User: The target is a Type VI secretion protein from Marinobacter.

Target sequence: MKKALLLCAVFAQNACASADRPSTPTYPPETIFKNYALSTCLADAFEDAELRKDASATAAGFLEFGTGPIEAYTEATLMGREFLKKKYHGKAPVEFNTKKCIDFYHSEELDRLVERYITN

Starting minibinder: MMEVKKGRIIINSDGMSVEEIFKILDEGLEIAKKLMKESPVVIEVKGKDQSFKVASPLSDDKELFEFQLERMKKRIEEFKKYLKKKEKQ

The two are predicted to dock like this:
């Protein structure tokens, strides 16, 4: 496995996405971080043990590939918990915690963490 | 040898047997369990040509992390067996 295209892996792997068709999506570092943040928000949103375990395992997977300091991931999780404290109103008799986590994913607050820790 | 830098635990596995790696991993697991209350954690077993990772988000689910670590141990064993077969060819 010492093809010229695999030398792309030496460059923290931006180049691998240009040469091969991966069997799974390759996300840029900013997206990996935001996917982690979303996943921990969802893990905190549910009381069901299997849903929490699924979301936590998903977050762990993104952390394995994440760049940036560990402190960034702590802040992302805590920020998601703050979003879950918001009160949403709608026609359904639910708390809309999934929507809170989706809004968190798209939020300026999370984008500022990306700028601070990931894109620098 | 094992290096701990906040929530990142890095084990250099070069020249180590499976048994040596697993002993150090057990030590790393105990450290990770203490850190998990306040920090996400990543354990990496780093070799010359191969790297194995297990991570936990900011969580208190030690059982899930232990399960993931045991799966990593099995992958390390399988990789070492593969290398042993390749040396005979």
């Amino acid at each position: 496995m010492k093809k010229a295209l695999l030398l792309c892996a030496v460059f923290a792997q931006n180049a691998c996405a240009s040469a091969d068709r991966p069997s799974t999506p390759t996300y840029p570092p900013e997206t990996i971080f935001k996917n982690y943040a979303l996943s921990t928000c969802l893990a905190d949103a549910f009381e069901d043990a299997e849903l929490r375990k699924d979301a936590s395992a998903t977050a762990a997977g993104f952390l394995e590939f994440g760049t940036g300091p560990i402190e960034a991931y702590t802040e992302a999780t805590l920020m998601g918990r703050e979003f879950l404290k918001k009160k949403y109103h709608g026609k359904a008799p639910v708390e809309f915690n999934t929507k809170k986590c989706i809004d968190f994913y798209h939020s300026e607050e999370l984008d500022r963490l990306v700028e601070r820790y990931i894109t620098n | 040898m094992m290096e701990v830098k906040k929530g990142r635990i890095i084990i250099n596995s070069d020249g180590m047997s499976v048994e040596e790696i697993f002993k150090i991993l057990d030590e790393g697991l105990e450290i990770a369990k203490k850190l998990m209350k306040e920090s996400p954690v990543v354990i990496e077993v780093k070799g010359k040509d191969q790297s194995f990772k297990v991570a936990s988000p900011l969580s208190d689910d030690k059982e899930l992390f232990e399960f993931q670590l045991e799966r990593m141990k099995k992958r390390i064993e399988e990789f070492k067996k593969y290398l042993k077969k390749k040396e005979k060819q």

Every structure and every change in binding discussed here is a computed prediction, unconfirmed by measurement.

The first round makes the binder mutations K6Q and G7Q. In a loop, Lys6 forms a salt bridge with target Glu71, while Gly7 grazes target Ile70. True or false: the variant and the starting design are predicted to bind about equally?

Reply: False; predicted binding is far worse, so the starting design remains the incumbent. Both glutamines only brush target Ile70. The salt bridge is gone, as is binder Ala55's packing on target Ala60. Losing the charge pair probably hurts, though replacing a flexible glycine could also strain the loop.

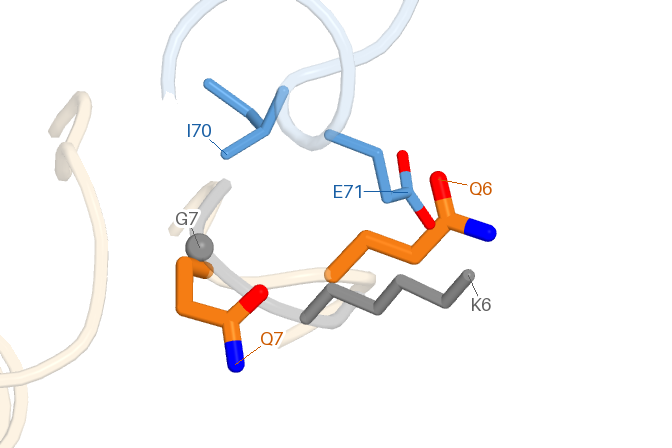
K6Q and G7Q near target Ile70 and Glu71, with old side chains gray, new ones orange and target residues blue. These views use one predicted model apiece and draw its polar contacts as dashes; the description keeps to bonds found in a majority of the models.

User: Next is R8D, on the binder's second strand. Arg8 hydrogen-bonds to the backbone of target Gly68 and packs on target Ile70. Can this be regarded as beneficial in the predictions?

Reply: No, it is detrimental, and it is dropped. The binder adopts a different pose, with Asp8 against target Ile70 and hydrogen-bonded to target Thr74. Aspartate lacks arginine's reach and hydrogen-bond donors, so it probably cannot hold the original anchor.

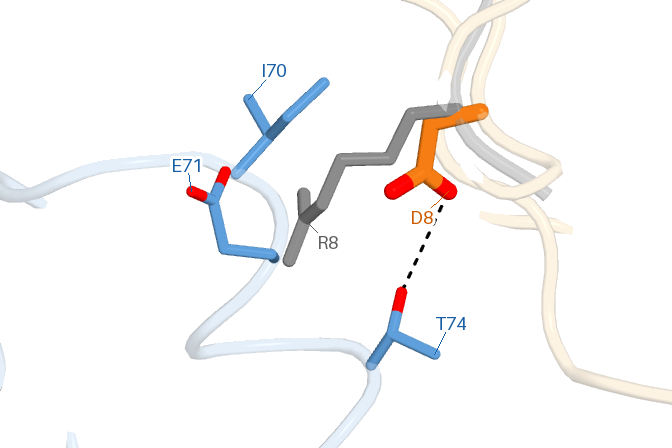
R8D near target Ile70, Glu71 and Thr74, with the old binder laid onto the new pose.

User: Now V42L with S56M. Val42, on the binder's third strand, packs on target Leu63; Ser56, on its fourth, lightly touches target Ala60 and Leu63. Is it correct that this variant is predicted to outperform the incumbent?

Reply: Correct, by a large margin, and it becomes the incumbent. Leu42 only grazes target Glu64, and Met56 touches as little as serine does, but the pose shifts. Binder Asp60 and Asp61 gain salt bridges with target Arg81 and Arg52, respectively, and binder Glu63 packs on target Lys53. Some packing by binder Ala55, Pro57 and Leu58 is lost. The benefit seems to come from reseating the binder, though this round cannot separate the mutations.

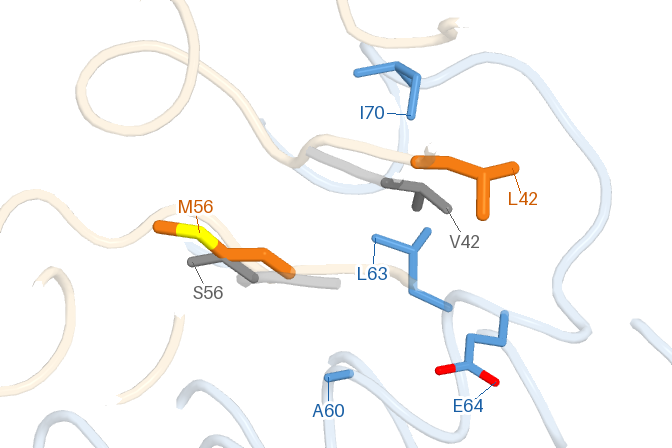
V42L and S56M near target Ala60, Leu63, Glu64 and Ile70.

User: Take G7V with E63Y. Binder Gly7 skims target Ile70, and Glu63, on the binder's second helix, rests on target Lys53. My claim is that predicted binding stays about equal. True or false?

Reply: False; it is far worse, and neither mutation is kept. Val7 packs on target Ile70, Tyr63 lies on target Ala49 and Lys53, and binder Ala55 gains a backbone hydrogen bond to target Glu64. These added contacts don't explain the decline. Stiffening the loop or removing a negative charge beside a lysine might.

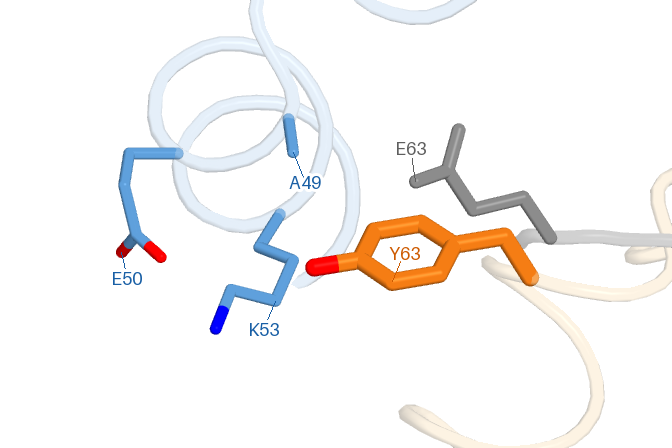
E63Y near target Ala49, Glu50 and Lys53.

User: What about R8E with D61V? Binder Arg8 holds target Gly68 and Ile70, and Asp61, in a binder loop, pairs with target Arg52. Is this expected to help binding?

Reply: No, it is predicted to be very harmful, so the incumbent stands. The variant has no reliable placement on the target, leaving its contacts unknown. Glutamate cannot donate arginine's hydrogen bond and valine cannot form a salt bridge, so two anchors plausibly go at once.

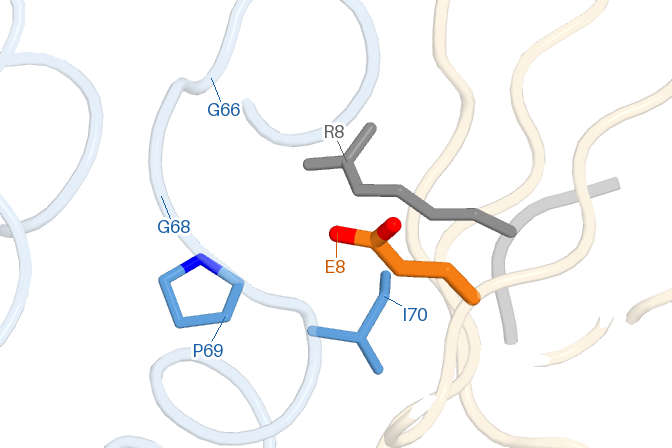
R8E near target Gly66, Gly68, Pro69 and Ile70, with the variant laid onto the earlier design's pose.

User: S39T changes a binder loop serine that just reaches target Ile70 and Thr74. Is it right to say the variant beats the incumbent in the predictions?

Reply: No, they are on par, and serine stays. Thr39 makes the same faint contacts, so the extra methyl group apparently adds little at this edge of the interface.

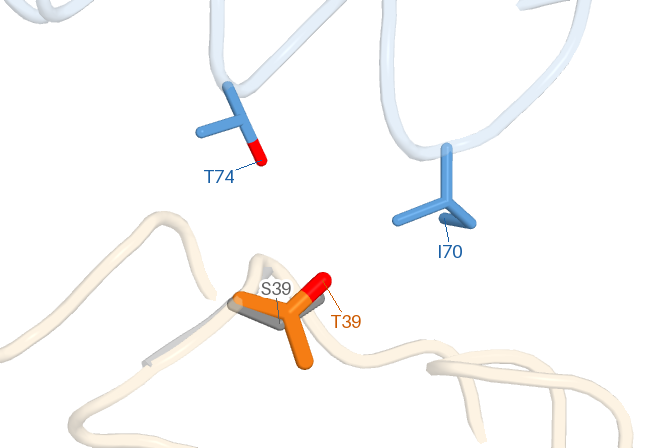
S39T near target Ile70 and Thr74.

User: Then S39Q with K53I. Binder Ser39 grazes target Ile70 and Thr74; Lys53, on the binder's fourth strand, packs on target Glu64 and hydrogen-bonds to its backbone. True or false: predicted binding is about unchanged?

Reply: True, and the incumbent is retained. Gln39 packs on target Ile70, while Ile53 keeps the packing on target Glu64 without the hydrogen bond. Binder Ala55 gains its backbone bond to that glutamate, and binder Glu63 reaches target Ala49. The lysine's bond may be dispensable, or the gains may offset its loss.

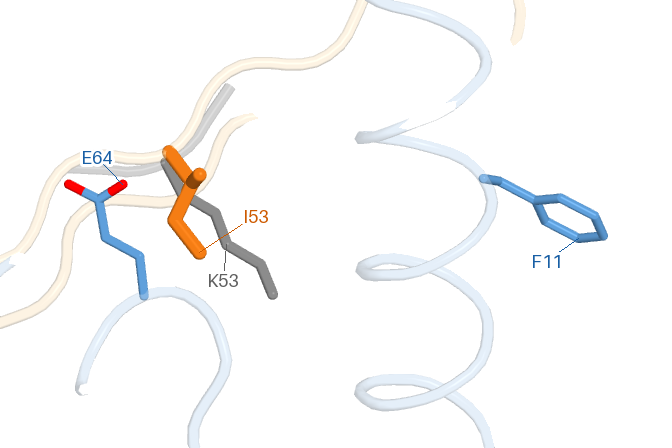
K53I near target Phe11 and Glu64.

User: The next round pairs K53H with L64Y. Binder Lys53 engages target Glu64, and Leu64, on the binder's second helix, packs on target Arg52, Lys53 and Ser56. Do the predictions count this as beneficial?

Reply: No, it is strongly detrimental and is discarded. His53 only packs on target Glu64, and Tyr64 keeps just target Ser56. Binder Leu58 regains target Thr77, but binder Arg8, Phe67 and Gln68 lose contacts with target Ile70, Ala57 and Ser56, respectively. Since isoleucine is tolerated at binder position 53, I suspect the bulky tyrosine unseats the helix, though neither mutation is isolated.

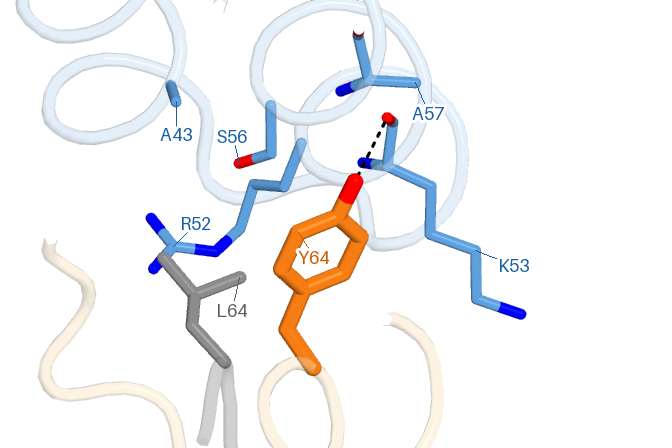
L64Y near target Ala43, Arg52, Lys53, Ser56 and Ala57.

User: Consider S39I with P40I. Binder Ser39 brushes target Ile70 and Thr74, and its loop neighbor Pro40 sits on target Ile70, Tyr73 and Thr74. Is the variant predicted to outperform the incumbent?

Reply: No, it underperforms and is set aside. Ile39 has no lasting target contact, while Ile40 keeps proline's partners and adds target Leu63. Other contacts appear too, including a salt bridge from binder Glu63 to target Lys53, so the contacts don't account for the result. Proline's rigid ring may help shape this loop.

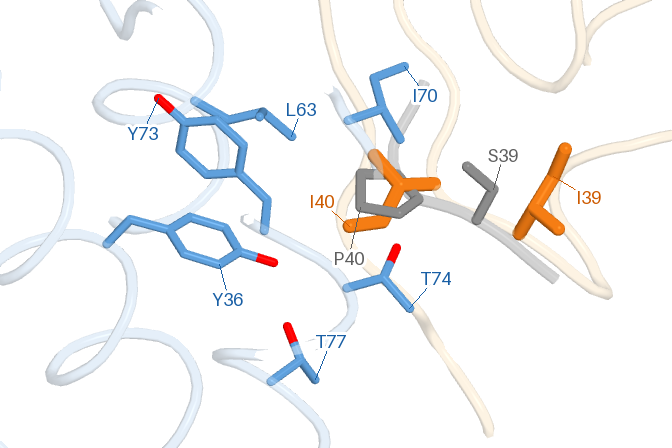
P40I and S39I near target Leu63, Ile70, Tyr73 and Thr74.

User: E38T alters a binder loop residue with no consistent target contact. I claim the variant and the incumbent are predicted to bind about equally. True or false?

Reply: True, so Glu38 stays. Thr38 makes no consistent contact either, which probably explains why the charge here matters little.

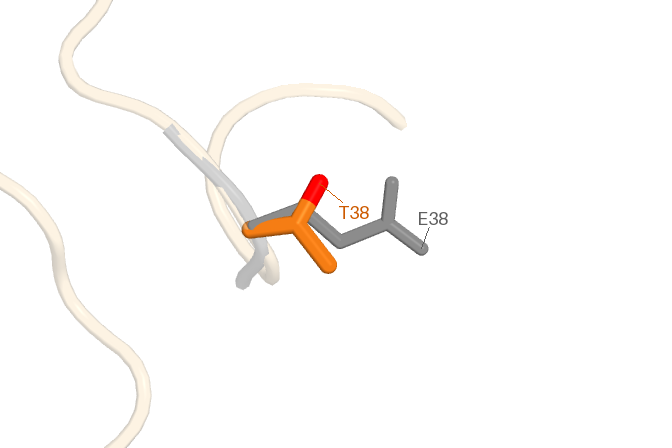
E38T, with no target residue close enough to be drawn.

User: D60Y replaces the binder loop aspartate that pairs with target Arg81. Can it be considered helpful for predicted binding?

Reply: No, it is detrimental and is not kept. Tyr60 packs on target Leu78 and Arg81, and binder Ala55 gains its backbone bond to target Glu64, but the salt bridge disappears. This spot seems to value a complementary charge over aromatic packing.

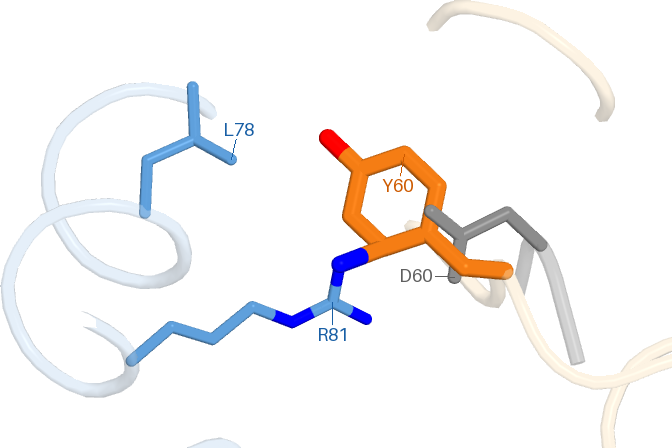
D60Y near target Leu78 and Arg81.

User: M56S restores the binder's original serine, replacing a methionine that only skims target Ala60 and Leu63. Is it correct that this outperforms the incumbent in the predictions?

Reply: Correct, and it is the new incumbent. Ser56 touches the same residues just as lightly, while binder Ala55 gains its backbone bond to target Glu64 and binder Glu63 packs on target Ala49. Both contacts also appear in variants that don't improve, so they are at most a partial explanation. A small side chain may let the strand settle better. With serine back, the earlier gain can be credited to V42L.

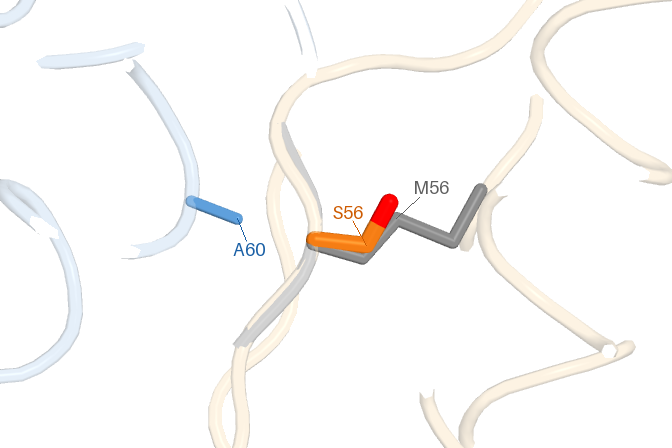
M56S near target Ala60.

User: Now P40L with D61R. Binder Pro40 lies on target Ile70, Tyr73 and Thr74, and binder Asp61 pairs with target Arg52. True or false: predicted binding is about equal to the incumbent's?

Reply: False; it is far worse, and both mutations are dropped. Leu40 adds target Leu63 to proline's contacts, but Arg61 presses a positive charge against target Arg52, and binder Glu63 leaves target Lys53. Repulsion is a likely cause, though losing proline may contribute.

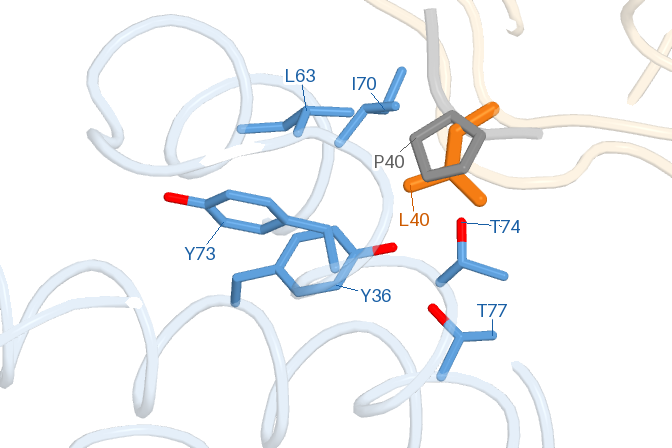
P40L near target Leu63, Ile70, Tyr73 and Thr74.

User: S56W changes the binder serine in faint contact with target Ala60 and Leu63. Is it predicted to benefit binding?

Reply: No, it is very detrimental, so serine stays. Trp56 gains no real packing. Binder Ala55 and Arg71 lose their hydrogen bond and salt bridge to target Glu64, and binder Glu63 loses target Ala49. Serine, methionine and tryptophan fare progressively worse here, suggesting that bulk disturbs the fit nearby.

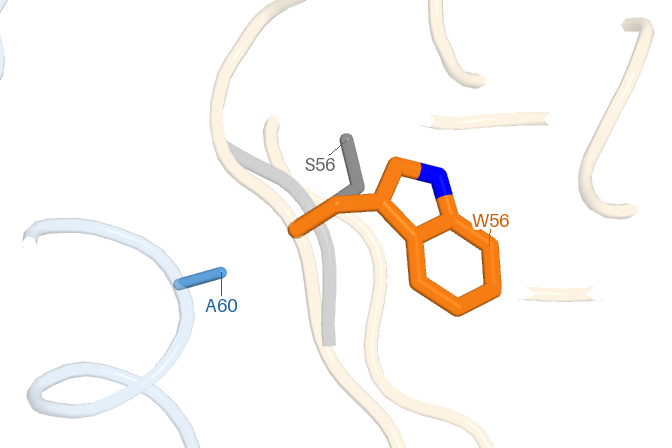
S56W near target Ala60.

User: Take G7I with P40Y. Binder Gly7 grazes target Ile70, and binder Pro40 covers target Ile70, Tyr73 and Thr74. Is it right to expect this variant to beat the incumbent?

Reply: No, it is predicted to fall far short, and the incumbent holds. Ile7 still only grazes target Ile70, and Tyr40 trades target Thr74 for Leu63. Binder Val4 and Lys6 gain packing, but binder Pro57 loses target Ala59. Replacing glycine and proline may distort both loops, though the blame cannot be divided.

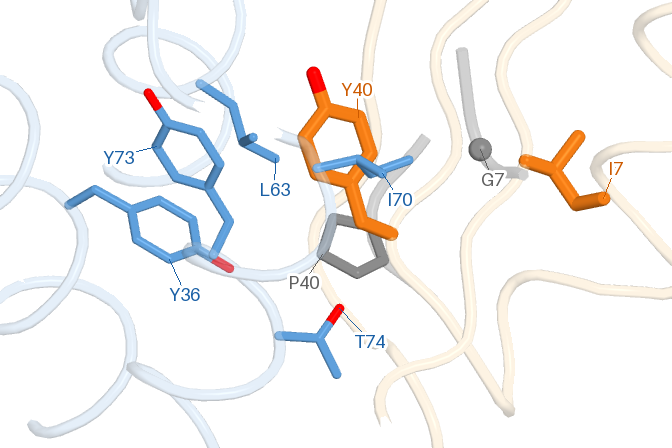
P40Y and G7I near target Leu63, Ile70, Tyr73 and Thr74.

User: L64K changes the binder leucine packed on target Arg52, Lys53 and Ser56. My claim is that predicted binding stays about equal. True or false?

Reply: False; it is worse, and leucine stays. Lys64 packs on target Ala43 and forms a salt bridge with target Asp44, but sits close to the like charges of target Arg52 and Arg81. Binder Phe67 gains target Ser56, while binder Glu63 loses target Lys53. The new salt bridge apparently cannot repay the repulsion and leucine's lost packing.

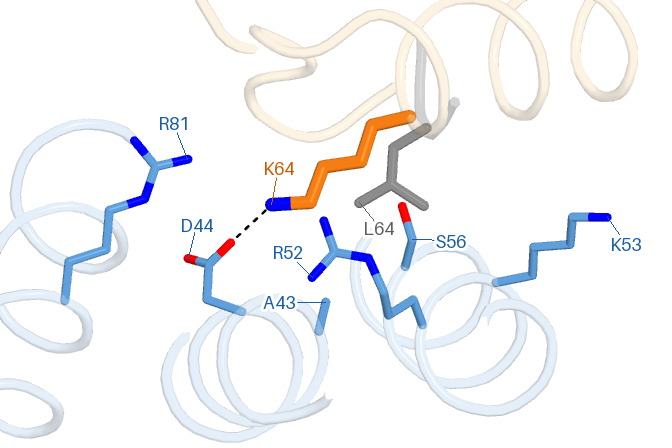
L64K near target Ala43, Asp44, Arg52 and Arg81.

User: Which design comes out best overall, and what does this target want from a binder?

Reply: The best design differs from the start only by V42L. It is predicted to bind far better, with a confidently modelled interface.

Final sequence: MMEVKKGRIIINSDGMSVEEIFKILDEGLEIAKKLMKESPVLIEVKGKDQSFKVASPLSDDKELFEFQLERMKKRIEEFKKYLKKKEKQ

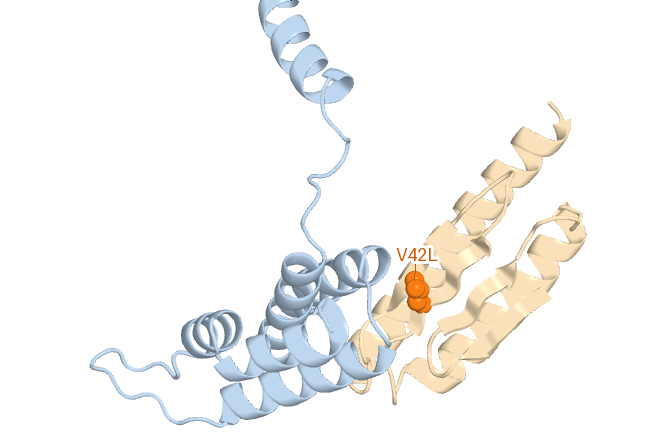
The whole final complex, with the target pale blue, the binder pale orange and the side chain that differs from the start as orange spheres.

The predictions favor complementary charges: binder Asp60 and Asp61 facing target Arg81 and Arg52, binder Lys6 facing target Glu71, and binder Arg71 and Arg75 facing target Glu64. Binder Arg8 supplies a long hydrogen-bond donor for target Gly68.

Packing comes from compact binder residues, with Pro40 on target Ile70, Tyr73 and Thr74, Ala55 on target Leu63 and Glu64, and Pro57 on target Tyr36, Ala59 and Ala60. On the binder's second helix, Glu63, Leu64, Phe67 and Gln68 cover the target from Ala49 to Ala57. Leucine is favored at binder position 42, apparently for the pose it allows, while positions 38, 39 and 53 tolerate some change.

The predictions disfavor bulk at binder position 56, an acid at 8, tyrosine in place of Asp60, and positive charge near target Arg52. They also favor keeping binder Gly7 and Pro40, although those are only ever changed alongside other mutations.